Interviewer: The target is L-rhamnose mutarotase from Actinomycetes: MVSTPTVDQILNDTTQKSDSRCGFVLRVREDKLDEYLQAHCHVWEEMRDALSRSGWRNYSLFVDPETAVVFGYFEADDVWQAMNCMENEEINTKWQAEMAQYFVQPDGGTNYFLSQYFYLQ

The starting antibody Fv, numbered sequentially along each chain, is: VH: QVQLVQSGAEVKKPGASVKVSCKASGYDFRYYRINWMRQAPGQGLEWMGWISYGSGGTTYADKFQGRVTFTLDTSISTAYMELSRLRSDDTAVYYCARLPMGFGQYEDHKWGQGTLVTVSS VL: DVVMTQSPLSLPVTLGQPASISCRSSQSFDNEADILRLHWYLQKPGQSPQLLIYLLSTRAWGVPDRFSGSGSGTDFTLKISRVEAEDVGVYYCMQGLNKRWTFGQGTKLEIK

In silico complex, binder last:
């Protein structure tokens, strides 16, 4: 029996994703969105340095103010290594703890990675 | 969101091996670690180690080093835990669970349903 | 690996009364980043463990504010200000220093 491919099959088989591009979602509390955005007007210099040291490039955060959903995107030579390096930064742990107050955290956490299914150079 | 579905219960004799599967679905899994835990009847939780979905790198808890092997089949988004030279005190429910990469966020409450492994003569 | 030692292992509590669970580590959590690697789980009867408190003191989604976590160095505490019937289960602390995880032995909370 032949069946239509599932979403999971399509996303697992795609050739459009790369080890150098990462998209993700953060869910921010609606009643805290303004404070969250203000914190990013003054991201700690040590945190900015850690991101650069870890190889994060073209790092952008986009927000839908009506839903308080934030989309993140960054590039690196190897996203896995860039994230692993960042995970090892002591300042990142402190920053994440500072930011934790702003997130909706249903079962399954407050952030997740998106699958890339289209790429145009 | 993310689901982790484990293989069914197994009955094994001492000296045999068991291989438990953990299939992930939903999102891009390249950046996650898959953790393995077990819980003997009436006992507490034990962490057995993790495997990195992105790199295939492994870390094993000291107690299980040399008896447990973690593997991946990335084409079907499935992690495996194999425990060898089984003894009766290996009777337990075995869990897989996922943790977020690089941000200090937790997804360990996203646990598989558990797999009962019974080791009896 | 870091050993986490919980006390008490059995905790019968009268409804409405406070409860406190202690977790002590074999290694000191020496700085602000380290103590954030201490977490708490609740396993209700017949269920998989569920996250209760993470990053030392942050409540997981849906966890009532009668639960609080604190600690430093080697000593960590989970407090319940007023125990309710739904709180029955086994509580575990979990540490994550150096990306290696270990659990305490568990504390069984029961209503007396």
């Amino acid at each position: 029996m032949v069946s239509t491919p599932t979403v999971d099959q399509i996303l697992n088989d795609t050739t459009q994703k790369s080890d150098s591009r990462c998209g993700f979602v953060l869910r921010v509390r609606e009643d805290k969105l303004d404070e969250y955005l203000q914190a990013h007007c003054h991201v700690w210099e040590e945190m900015r340095d850690a991101l650069s040291r870890s190889g994060w490039r073209n790092y952008s955060l986009f927000v839908d103010p009506e839903t308080a959903v934030v989309f993140g995107y960054f590039e690196a030579d190897d996203v896995w290594q860039a994230m692993n390096c960042m995970e090892n930064e002591e300042i990142n742990t402190k920053w994440q703890a500072e930011m934790a107050q702003y997130f909706v955290q249903p079962d399954g956490g407050t952030n997740y990675f998106l699958s890339q299914y289209f790429y145009l150079q | 969101q993310v689901q982790l579905v484990q293989s069914g219960a197994e009955v094994k004799k001492p000296g045999a091996s068991v291989k438990v599967s953990c299939k992930a679905s939903g999102y891009d899994f390249r950046y996650y670690r898959i953790n393995w835990m077990r819980q003997a009847p009436g006992q507490g939780l034990e962490w057995m180690g993790w495997i990195s979905y992105g790199s295939g790198g492994t870390t094993y808890a000291d107690k299980f080093q040399g008896r447990v092997t973690f593997t991946l089949d990335t084409s079907i988004s499935t992690a495996y835990m194999e425990l060898s030279r089984l003894r009766s005190d290996d009777t337990a429910v075995y869990y897989c669970a996922r943790l977020p990469m690089g941000f200090g966020q937790y997804e360990d409450h996203k646990w598989g349903q558990g797999t009962l492994v019974t080791v009896s003569s | 690996d870091v050993v986490m030692t919980q006390s008490p292992l059995s905790l019968p509590v009268t409804l409405g009364q406070p409860a406190s669970i202690s977790c002590r580590s074999s290694q000191s959590f020496d700085n602000e980043a380290d103590i954030l690697r201490l977490h708490w789980y609740l396993q209700k009867p017949g269920q998989s463990p569920q996250l209760l408190i993470y990053l030392l003191s942050t409540r997981a989604w849906g966890v009532p504010d009668r639960f609080s976590g604190s600690g430093s160095g080697t000593d960590f505490t989970l407090k319940i200000s007023r125990v309710e019937a739904e709180d029955v289960g086994v509580y575990y602390c979990m540490q994550g220093l150096n990306k290696r995880w270990t659990f305490g032995q568990g504390t069984k909370l029961e209503i007396k």

Designer: Every structure and binding outcome here is computed, not measured.

Interviewer: With H: and L: marking the heavy and light chains, and target residues unprefixed, how would N to F at position L:31 and T to Y at L:58 change engagement?

Designer: They greatly weaken predicted engagement. L:N31 hydrogen-bonds to E90 and L:T58 rests against A100. The variant cannot be placed reliably, so neither substitution can be singled out.

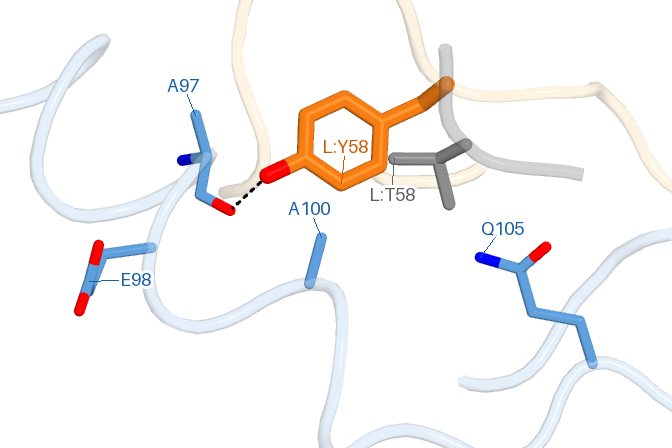
T to Y at L:58 near A97 and A100, with the old side chain gray, the new orange and target residues blue. In every panel, a dashed line is a polar contact in that particular model; the text follows the consensus of the predictions, so the two can differ.

Interviewer: Briefly: D to L at position H:28, with R to L at H:30?

Designer: Predicted binding suffers. H:D28 only grazes the target, but H:R30 forms a salt bridge with D19 and hydrogen-bonds to the S18 backbone. Leucine's side chain can do neither, though the variant's placement is uncertain.

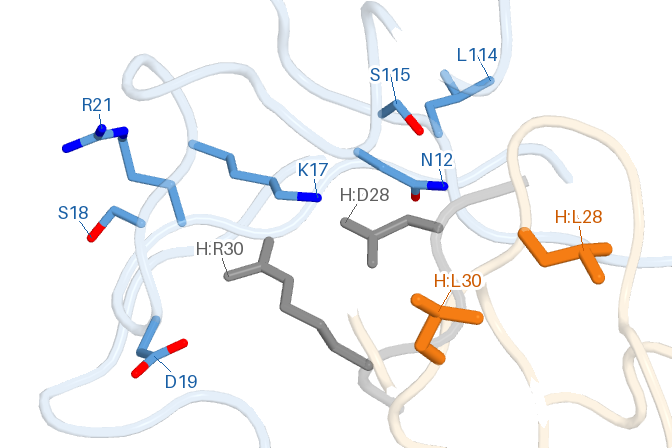
D to L at H:28 and R to L at H:30, overlaid on the earlier pose near S18 and D19.

Interviewer: Is G to F at position H:104 likely to hurt?

Designer: No, it is predicted to help, and it is kept. Glycine only brushes Q96, whereas phenylalanine nestles against F24, L26, N111 and F113, probably covering a largely hydrophobic patch.

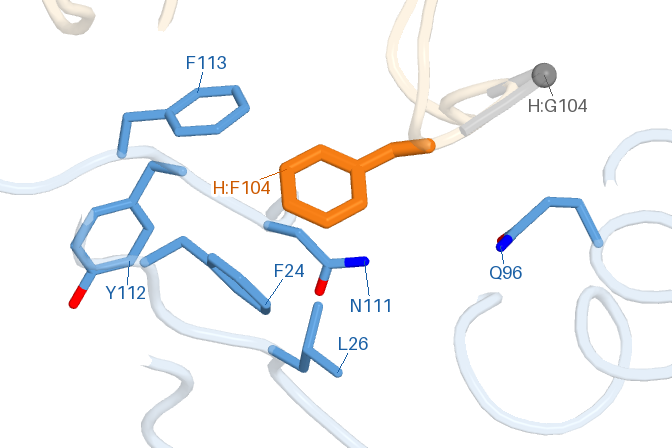
G to F at H:104 near F24, L26 and F113, with the old binder overlaid on the new pose.

Interviewer: Do D to G at position H:108 and R to N at L:37 improve binding, or are they liabilities?

Designer: Neither; predicted binding is about the same, so they are dropped. Packing against T110 and a hydrogen bond to T93 disappear, perhaps offset by H:R30 bonding to the S18 backbone.

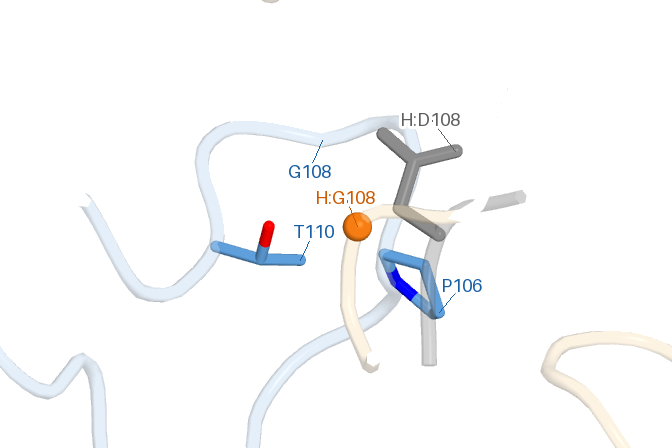
D to G at H:108 near P106 and T110.

Interviewer: How does a variant with A to N at position L:33 and W to Y at L:61 compare with the best design so far?

Designer: It is predicted to bind more weakly. L:N33 gains a hydrogen bond to E90, but L:N31 loses its own. The smaller ring at L:61 trades Q105 for D107, and packing against K94 is lost elsewhere.

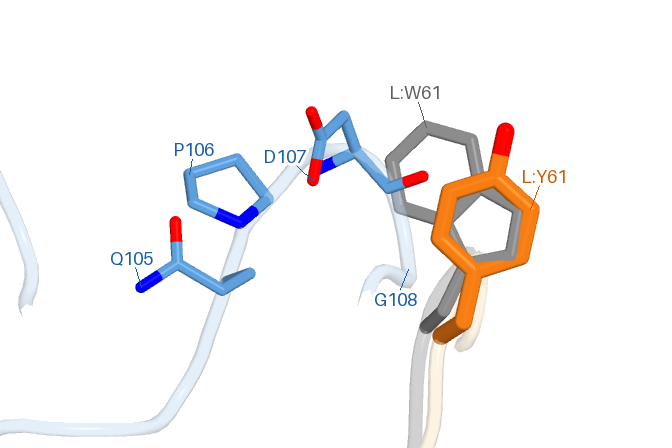
W to Y at L:61 near Q105 and D107, with the old binder overlaid on the new pose.

Interviewer: Do S to R at position H:55 and T to N at L:58 weaken or strengthen the grip?

Designer: They strengthen the modelled grip, and both stay. Each position only skims the target before and after, so direct contacts explain little. Elsewhere, H:Q105 gains a hydrogen bond to T93 while L:K99 loses one to N84.

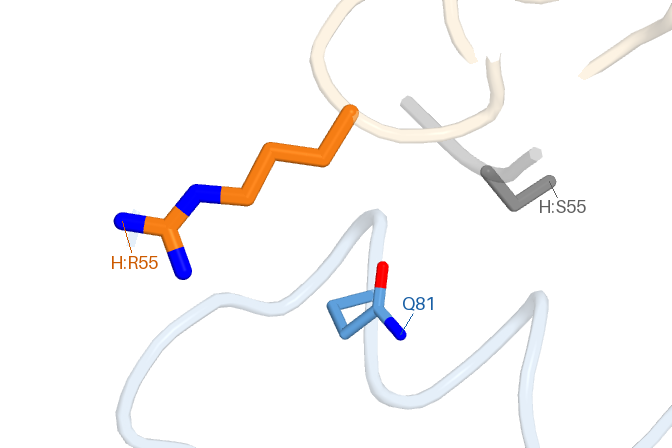
S to R at H:55 near Q81, with the old binder overlaid on the new pose.

Interviewer: How would F to N at position H:104 and W to Q at L:61 change engagement?

Designer: Predicted engagement falls sharply. Polar asparagine gives up the hydrophobic patch, and glutamine leaves Q105 and P106 to hydrogen-bond with the D107 backbone. Either lost ring could matter.

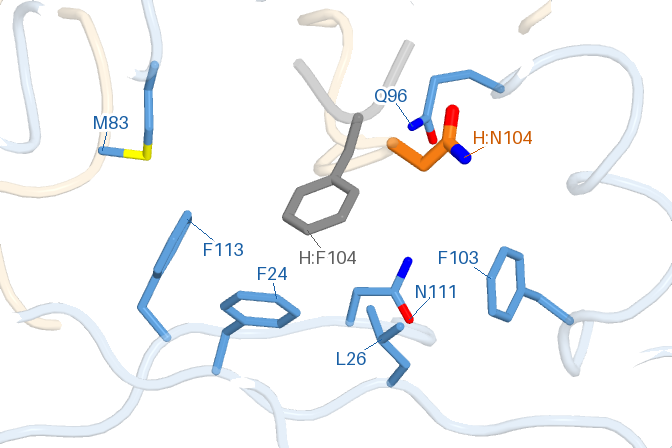
F to N at H:104 near F24, L26 and F113.

Interviewer: Briefly: F to T at position H:104, with N to Y at L:31?

Designer: They badly impair predicted binding. The ring against F24 and L26 goes, as does the amide bonded to E90. No dependable structure shows what replaces those contacts.

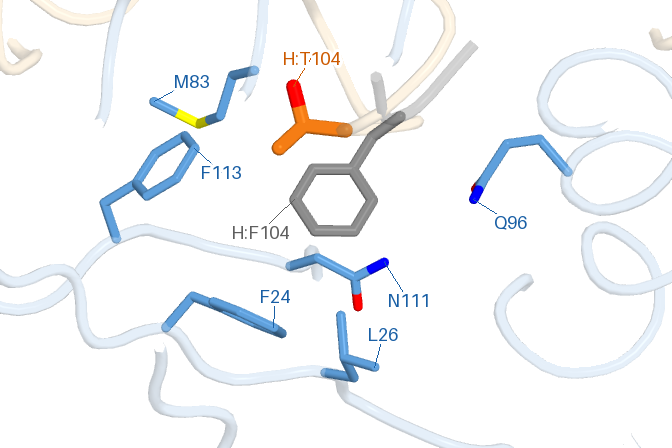
F to T at H:104 near F24, L26 and F113.

Interviewer: Are R to K at position H:30 and Y to F at H:106 likely to hurt?

Designer: Yes, the predicted loss is large. H:K30 pairs with D19, where arginine lies against W80 and near positively charged K17. Without its hydroxyl, the H:106 ring shifts from A100 and T110 toward Q96 and N111. These contacts don't explain so large a drop.

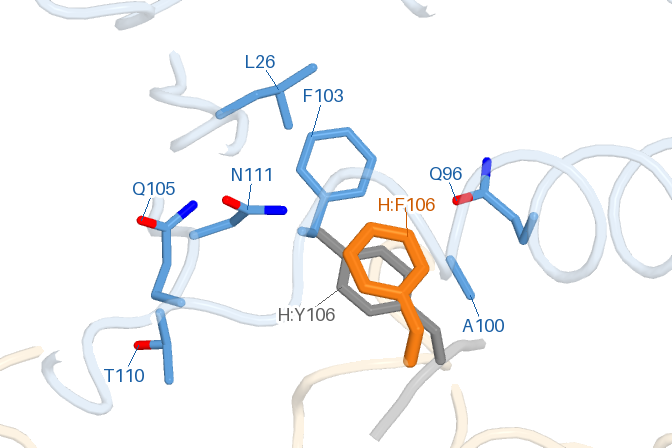
Y to F at H:106 near Q96, A100 and F103.

Interviewer: Are D to N at position H:28 and S to D at H:52 an improvement or a liability?

Designer: A predicted improvement, and both carry forward. Two marginal positions become engaged: H:N28 lies against F113 and hydrogen-bonds to S115, while H:D52 packs and hydrogen-bonds with W80. This step cannot divide the credit.

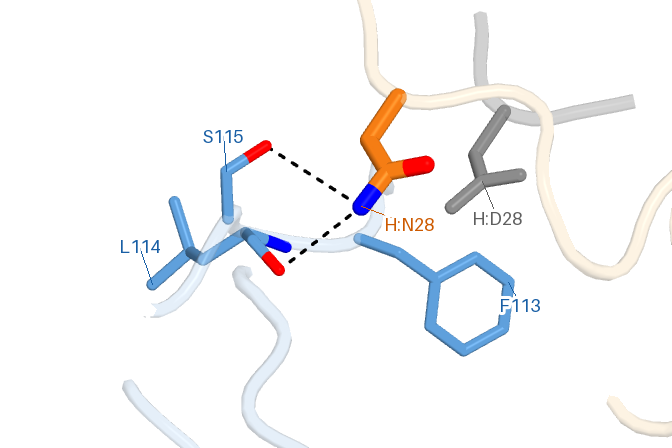
D to N at H:28 near F113 and S115.

Interviewer: Describe how K to Q at position L:99 compares with the best design so far.

Designer: It is expected to bind more weakly. Glutamine still touches E87 and hydrogen-bonds to N88, but loses the salt bridge to E87, suggesting that the positive charge matters.

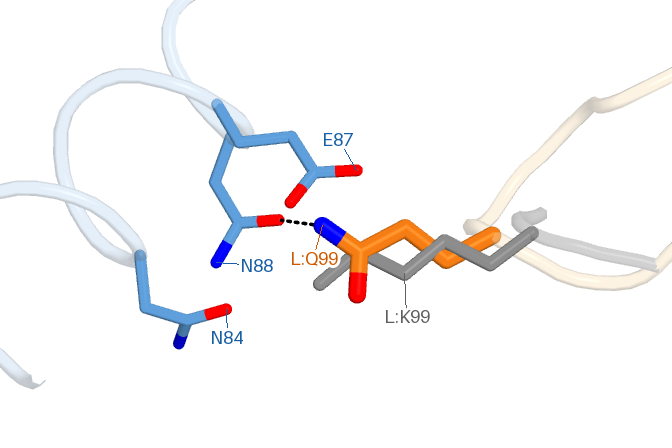
K to Q at L:99 near E87 and N88.

Interviewer: Do N to E at position H:28 and D to N at H:108 loosen or tighten the grip?

Designer: Neither; the computed grip is essentially unchanged, and they are not kept. H:E28 retains F113 but loses the S115 bond. H:N108 leaves G109, while neighboring H:H109 gains a possibly compensating bond to the G108 backbone.

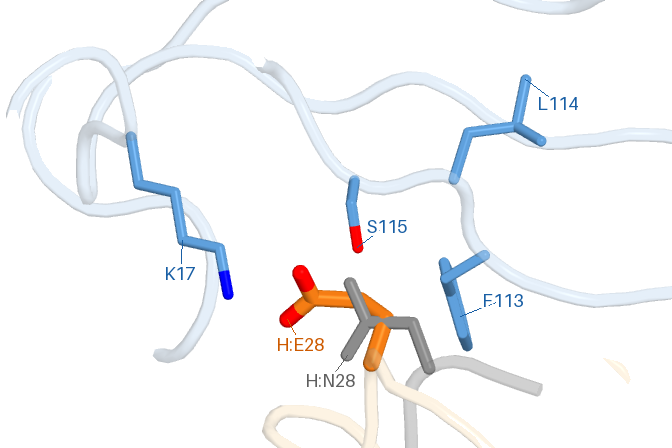
N to E at H:28 near F113, L114 and S115.

Interviewer: How would F to L at position H:104 and R to L at L:37 change engagement?

Designer: They weaken it in the prediction. H:L104 keeps N111 and F113 but misses F24 and L26, so being hydrophobic may not suffice. L:L37 also forfeits the hydrogen bond to T93.

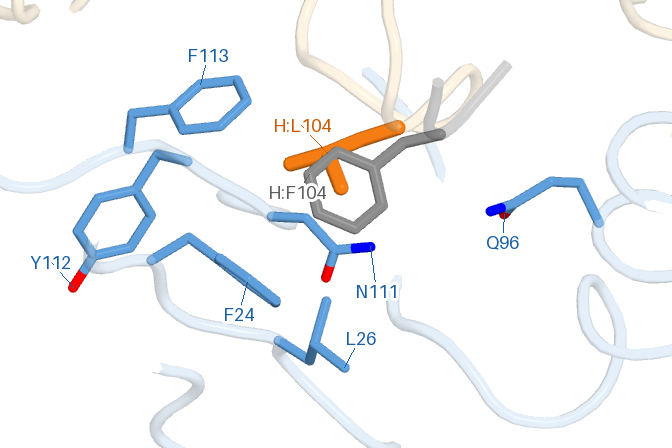
F to L at H:104 near F24, L26 and F113.

Interviewer: Briefly: Y to I at position H:106, with N to F at L:58?

Designer: They impair predicted binding. H:Y106 hydrogen-bonds to Q96 and rests against A100 and target F103; isoleucine holds no lasting contact. New packing by L:F58 against A97, A100 and Q101 apparently cannot compensate.

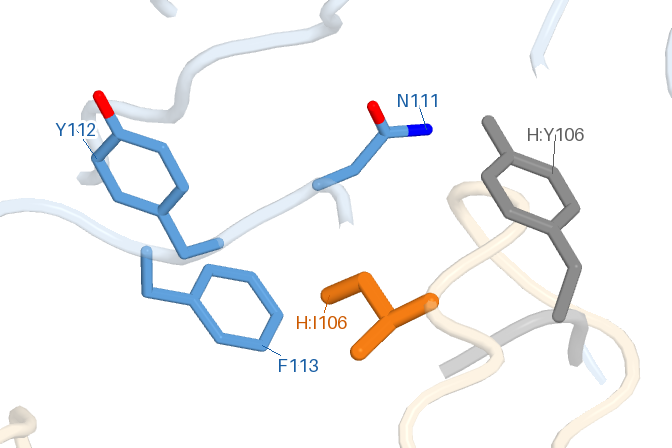
Y to I at H:106 with N111, Y112 and F113, the old binder overlaid on the new pose.

Interviewer: Are Q to Y at position H:105 and K to S at L:99 likely to hurt?

Designer: Yes, severely, according to the prediction. Tyrosine exchanges the T93 hydrogen bond for packing against Q96. Short, neutral serine loses both the E87 salt bridge and the N88 bond.

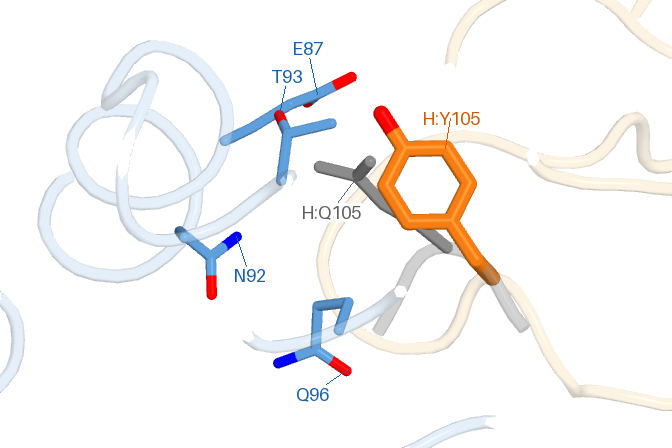
Q to Y at H:105 near T93 and Q96.

Interviewer: Does R to S at position L:37 improve binding, or is it a liability?

Designer: It is a predicted liability. Serine no longer reaches T93, and H:Q105 loses its hold there too. That double loss may be the cause, since the earlier, roughly neutral step with asparagine here also removes arginine's bond.

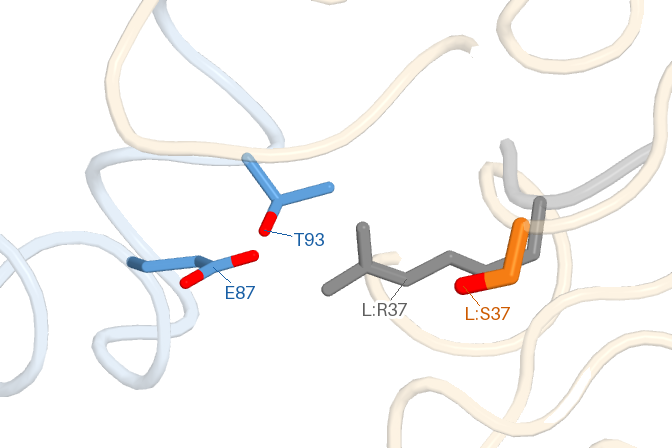
R to S at L:37 near E87 and T93.

Interviewer: Which design is best overall?

Designer: The one with G to F at H:104, S to R at H:55, T to N at L:58, D to N at H:28 and S to D at H:52. It is predicted to bind far better than the start, with a confidently modelled interface: VH: QVQLVQSGAEVKKPGASVKVSCKASGYNFRYYRINWMRQAPGQGLEWMGWIDYGRGGTTYADKFQGRVTFTLDTSISTAYMELSRLRSDDTAVYYCARLPMGFFQYEDHKWGQGTLVTVSS VL: DVVMTQSPLSLPVTLGQPASISCRSSQSFDNEADILRLHWYLQKPGQSPQLLIYLLSNRAWGVPDRFSGSGSGTDFTLKISRVEAEDVGVYYCMQGLNKRWTFGQGTKLEIK

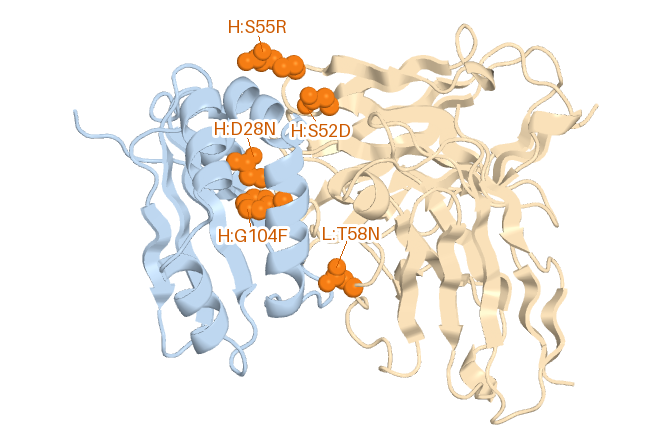
The final complex, with the target pale blue, the binder pale orange and substituted side chains as orange spheres.

Interviewer: What does this target want from a binder?

Designer: The predictions favor an aromatic core in the third heavy-chain loop. Phenylalanine at H:104, against F24, L26 and F113, is the only gain shown in isolation. Beside it, H:F103 meets W56, M83 and M86, and H:Y106 meets Q96 and A100.

Around that core, they favor matched polar partners: a positive charge at L:99 for E87, and long hydrogen-bonding side chains at L:37 and H:105 for T93. H:N28 at S115 and H:D52 at W80 help as a pair. The final model also has H:R30 paired with D19, H:R55 with D78, L:N31 with E90, and L:W61 against P106.

They disfavor neutralizing L:99 or shortening L:37 to serine. Variants that replace the rings at H:104, H:106 or L:61, or put an aromatic at L:31, also fare worse, though each carries a second substitution that may share the blame.